# Tuning a minibinder against a bacterial ABC transporter substrate-binding domain protein

Target sequence: MIGPKRIICLTEETTELFYLLGIEERIVGISAYTVRPLRAKKEKPKISAFINGNIKRIKELKPDLVIGFSDIQSDLAKNLIAEGLNVLVTNQRTILEIFDTLSLLGSIVGKGNETQKLIEGWKRKLDEIERVYSSKSQPSVFFKNGMNRS

Starting minibinder: QIRFSLRRFLDSEDPKSREGLRAAVKVVAELYKENDMDVDEVRELMDQLKKVLDDEDDEEAFKKIMIKVRRLFIRLLMFEDENN

Structure prediction before any mutation:
């Protein structure tokens, strides 16, 4: 097993990525705002990133990595570092930077190749959305392949 | 005229186009509805958009909306329909 084994995911993209990669057993806590995947909402401990009491709860989960996002959670990250925890703070701004961040996260958990394949697929989906909305003639749903027709 | 590029707007490091922001929010809102994704976040985003479009002095609110729009697009891209 490569990389951290007890991860707190305070961003929703990280949680969903790790479920898609099949390493959800390494997730020991998630953001209280997590919407996807539904399994994560049901089975993972929830942590509010904005309450000082949450530092104690985070430490009780004994994480070996806490993953957060800088614009919303910088004060929390500072306090977690002061408590001796390993903290990864990401600061992506653009779609391409988000893909780079997801690629980094996949590599950290030893799933770099699998993550690249996912990202390539998501880039193709984005290209399809761009093609449709650049024409503005007929927006269509490329992700929902016939769900309402069954 | 089809001069607006959604991808260029989402990839811009310093986006300032209010029309571009409105277009991006409209796209994500339409696609969330069409995919039966959680529309409460989109509704909240549209409310925040109205405030940003009415108050040009709040650059921090504009940045936060841009981050939310990009994250909603990422979740849209990551969404998998398991009910074929």

The target site is mostly helical, with hydrophobic residues such as I95, F99 and W122 bordered by charged ones such as E12, R36 and D127. The 84-residue binder meets it chiefly through helix 4, supported by helices 1 and 2. All structures here are modelled, so every effect on binding is a prediction rather than a measurement.

Each candidate mutates the running best, initially the starting binder, and is compared with it. Mutations carry forward only when the candidate ranks better.

## 1. What does L77Y do?

L77Y ranks far worse. In helix 4, the leucine rests against target F99, W122, K125 and L126, whereas tyrosine yields no reliable pose. Its polar hydroxyl may be hard to accommodate in these largely nonpolar surroundings.

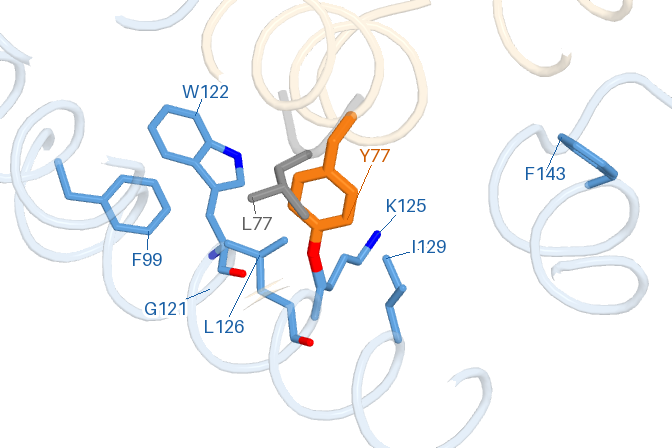
L77Y, with the old side chain gray, the new one orange and target residues, including F99, W122 and L126, blue. Each close-up shows one of several predicted models, with close polar atoms joined by dashes; only those that persist from model to model count as bonds in the text.

## 2. How does A23F fare?

A23F is expected to help and becomes the running best. The helix 2 alanine has no consistent target contact, but phenylalanine reaches target Y133. Pairing these aromatic rings probably buries more surface.

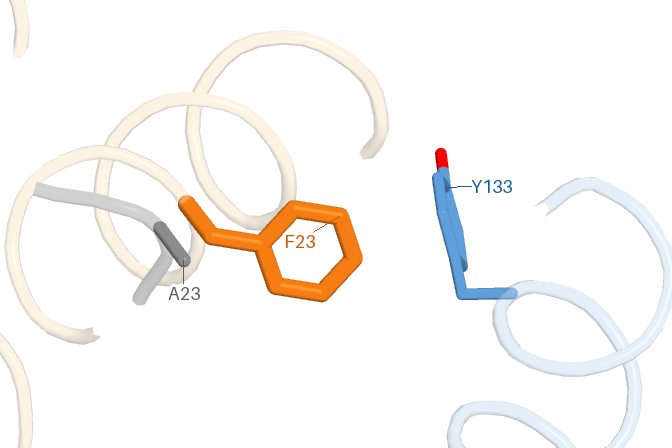
A23F beside target Y133.

## 3. What comes of E30Q, R70S and F79M?

Together they are predicted to be neutral. In helix 2, Q30 touches target Y133 without the former hydrogen bond. In helix 4, S70 only grazes the target stretch R93 to I95 that arginine held, and M79 stays against target R36 but loses a backbone bond to K125. New packing between binder F73 and target I95 may compensate.

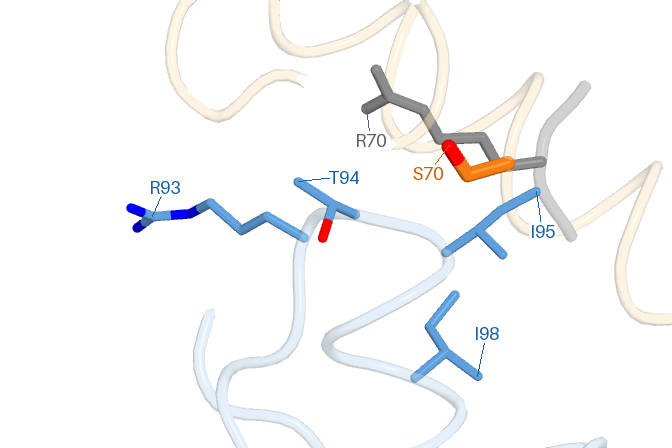
R70S with target R93, T94, I95 and I98.

## 4. Does D11S change anything?

Computed binding stays about level with D11S. This helix 1 position still touches target L96 but loses its hydrogen bond to that residue's backbone, suggesting the bond contributes little.

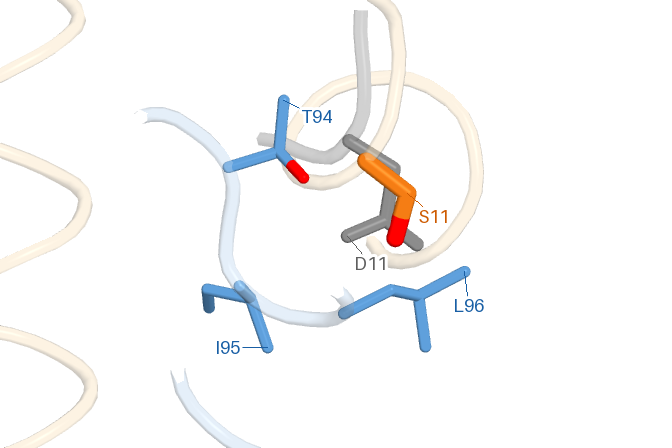
D11S near target T94, I95 and L96.

## 5. What happens with E34K and R75K?

The pair ranks about the same. In helix 2, K34 brushes target Y133, where glutamate had no stable partner. In helix 4, K75 gives up packing against target V35 and R36 but keeps the salt bridge to E12, so either positive side chain may serve.

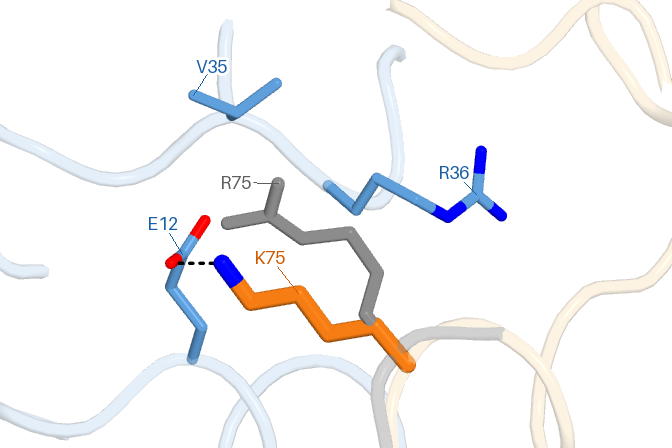
R75K with target E12, V35 and R36.

## 6. How do S5E, R70A and M78L act together?

They are predicted to be strongly deleterious, leaving the binder's placement uncertain. Beforehand, loop residue S5 hydrogen-bonds to target E130, while in helix 4, R70 bonds to the backbone of target R93 and M78 occupies a pocket around target L17, L20 and W122. Charge repulsion, a lost bond or leucine's branched shape could each contribute, but their effects cannot be separated.

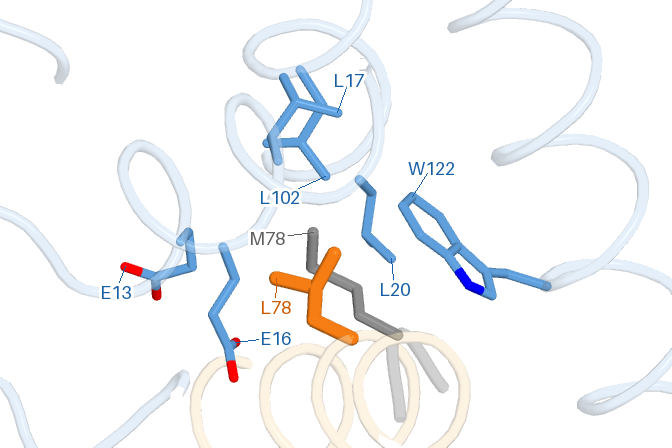
M78L among target L17, L20, L102 and W122.

## 7. What is the effect of L6Y and R7I?

Computed binding hardly moves. Both helix 1 positions retain backbone hydrogen bonds to target E130. Y6 adds packing against target I129, while I7 forfeits the salt bridge to target D127. The binder shifts, and gains and losses appear to cancel.

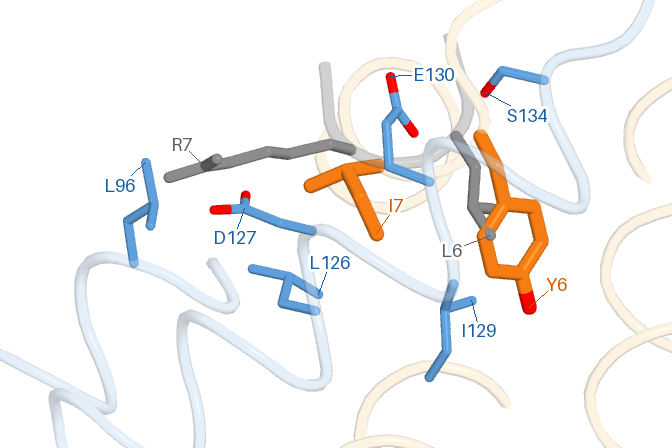
L6Y and R7I near target L126, D127, I129 and E130.

## 8. Where does R71M rank?

R71M ranks roughly level with the running best. The helix 4 arginine forms a salt bridge with target E13, whereas methionine only skims target E13 and I98 in a shifted pose. That charge pair seems dispensable.

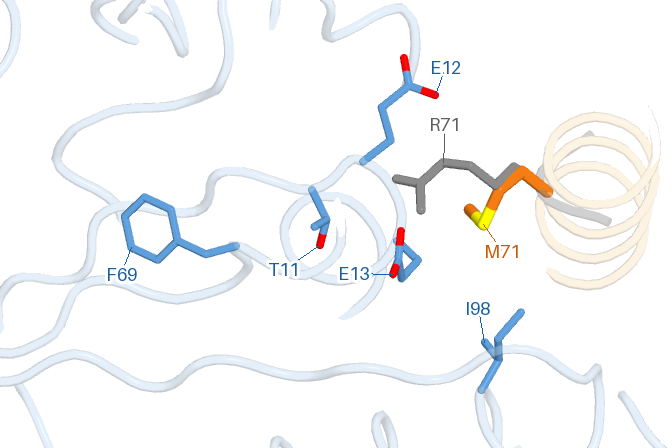
R71M with target E13, F69 and I98.

## 9. How does the interface respond to M78Y?

The modelled interface deteriorates sharply. Tyrosine still meets target E16, L17, L20 and W122 and hydrogen-bonds to the backbone of target E13, but loses methionine's contact with L102. Nearby in helix 4, L76 and L77 lose backbone bonds to target K125. A rigid ring probably suits this pocket less well than a flexible, nonpolar chain.

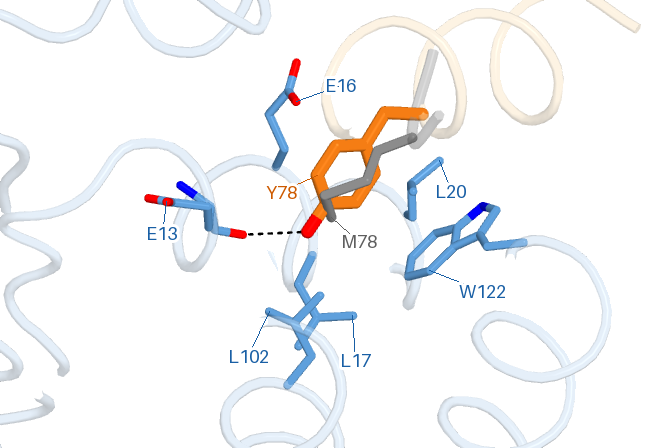
M78Y among target E13, L17, L20, L102 and W122.

## 10. What follows from L31V?

L31V is expected to hurt. The helix 2 leucine lies against target I129 and Y133, while valine touches F143 instead. Binder R70 also loses packing against target R93 and I95. Despite new contacts elsewhere, the shorter side chain may seat the binder less snugly.

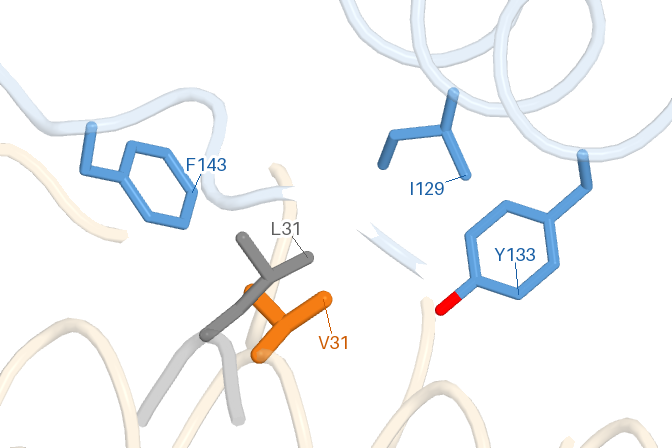
L31V with target I129, Y133 and F143.

## 11. What do R70N, I74V and L77F do together?

Computed binding goes up, and these helix 4 mutations enter the running best. In a shifted pose, N70 preserves the hydrogen bond to the backbone of target R93, and V74 holds target I98 and F99 while releasing I95. F77 trades target F99 for I129 and still lies against W122, K125 and L126, though without leucine's backbone bonds.

Phenylalanine may succeed where tyrosine failed because it lacks the hydroxyl, or because the smaller V74 makes room. No single mutation can take the credit.

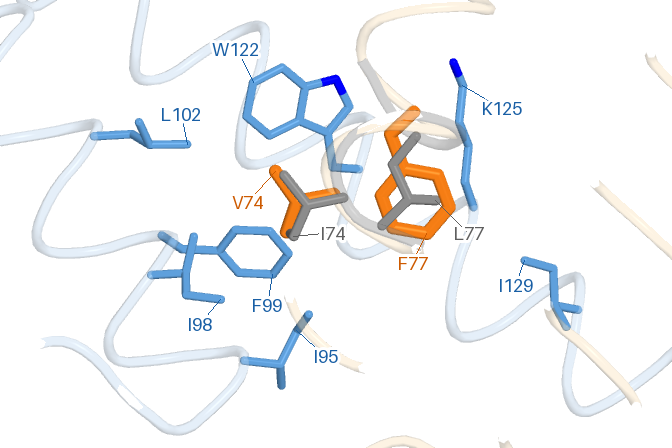
L77F and I74V with target I98, F99, W122 and I129.

## 12. How do E34D, I67F and R75Y fare?

This candidate ranks far worse, and no dependable pose emerges. In the running best, helix 2 residue E34 has no regular partner, while in helix 4, I67 touches target R93 and R75 pairs with target E12. Added aromatic bulk or the lost positive charge could be responsible.

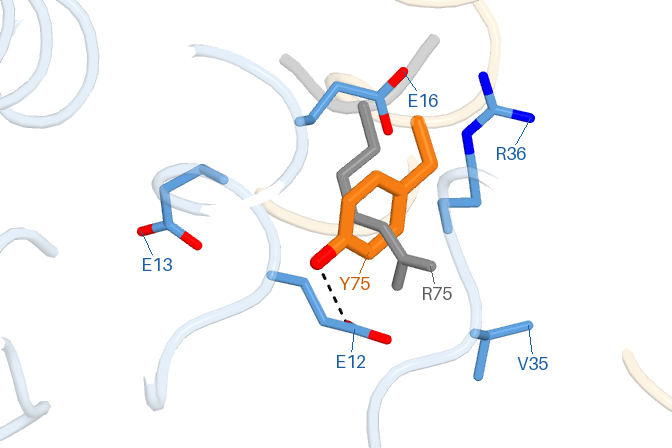
R75Y near target E12, V35 and R36.

## 13. What happens with F4T and N70Q?

Computed binding goes down steeply. Binder loop position 4 loses a faint contact with target E130. In helix 4, Q70 still touches target T94 and I95 but no longer bonds to R93. The binder shifts, and its L10 loses a backbone hydrogen bond to target I95. Since the candidate containing R70S tolerated losing the R93 bond, the wider rearrangement may matter more, and either mutation could cause it.

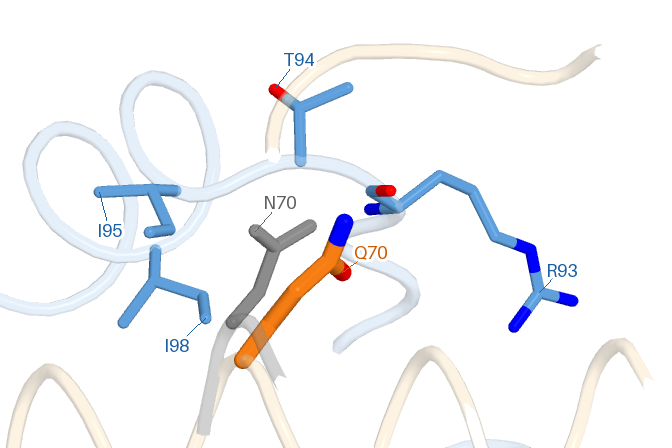
N70Q beside target R93, T94 and I95.

## 14. Does E80L make a difference?

E80L is predicted to be neutral. The helix 4 glutamate's salt bridge with target K125 gives way to packing against the same lysine. Contact with lysine's hydrocarbon stem may offset the lost attraction.

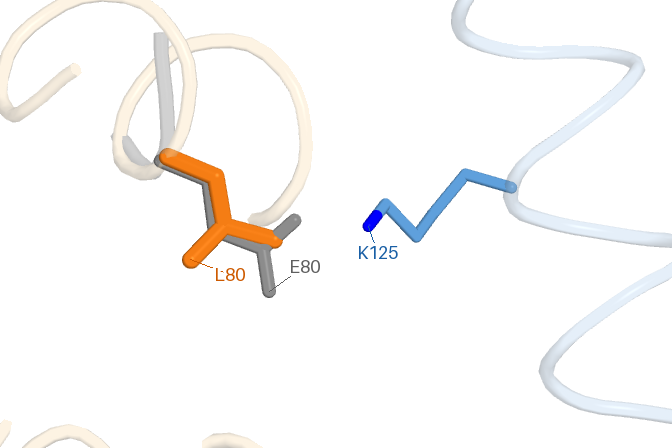
E80L beside target K125.

## 15. What is the effect of M78K?

M78K is expected to hurt badly. Methionine extends from helix 4 toward target L17, L20, L102 and W122, but with lysine the binder cannot be placed with confidence. Burying a charge there probably costs more than nearby target E13 and E16 can repay.

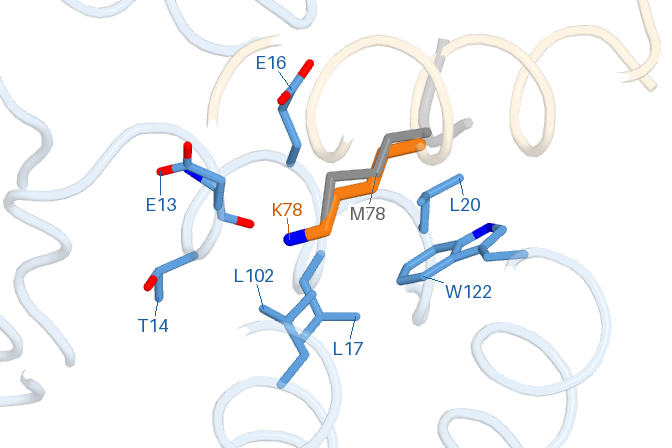
M78K laid onto the earlier design's pose, among target E16, L17, L20, L102 and W122.

## 16. What comes of R7K and E80Q?

The modelled interface improves, and both mutations are kept. In helix 1, K7 retains the salt bridge to target D127, gains packing and a backbone bond with E130, and avoids arginine's closeness to the target's positive K123. In helix 4, Q80 replaces the salt bridge to target K125 with a hydrogen bond and packing.

As the pose adjusts, binder V74 reaches target I95 and binder F77 reaches target F99. Less repulsion and fuller packing may explain the gain, though neither mutation is tested alone.

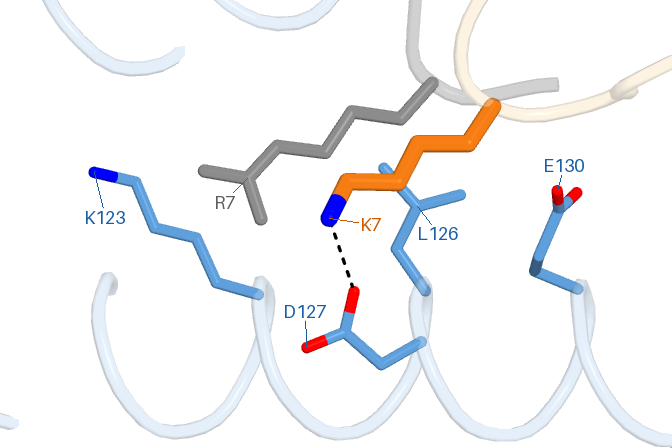
R7K with target K123, L126, D127 and E130.

## Which design ranks best overall?

The best design carries R7K, A23F, R70N, I74V, L77F and E80Q. It ranks far better than the start, with a confidently predicted interface.

Final sequence: QIRFSLKRFLDSEDPKSREGLRFAVKVVAELYKENDMDVDEVRELMDQLKKVLDDEDDEEAFKKIMIKVNRLFVRLFMFQDENN

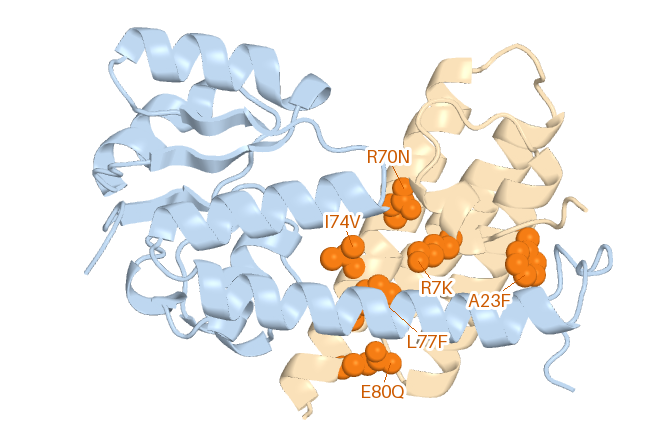
The final complex, with the target pale blue, the binder pale orange and side chains that differ from the start as orange spheres.

## What does this target want from a binder?

The predictions favor a nonpolar core on binder helix 4: flexible M78 in the pocket lined by target L17, L20, L102 and W122, with V74 and F77 around target F99. That pair is favored in combination with N70, which hydrogen-bonds to the target backbone. On helix 2, they favor aromatic F23 against target Y133 and leucine's reach at position 31 toward target I129.

At the rim, the favored pairing is positive K7 by target D127 with polar Q80 by target K125. Binder L6 and L10 add backbone bonds to target E130 and I95, respectively. The charges at binder positions 11, 71 and 80 each appear dispensable.

The predictions argue against lysine or tyrosine at binder position 78, valine at 31 and, at least in the starting design, tyrosine at 77. They also disfavor S5E/R70A/M78L, E34D/I67F/R75Y and F4T/N70Q as combinations, without identifying a single culprit in any of them.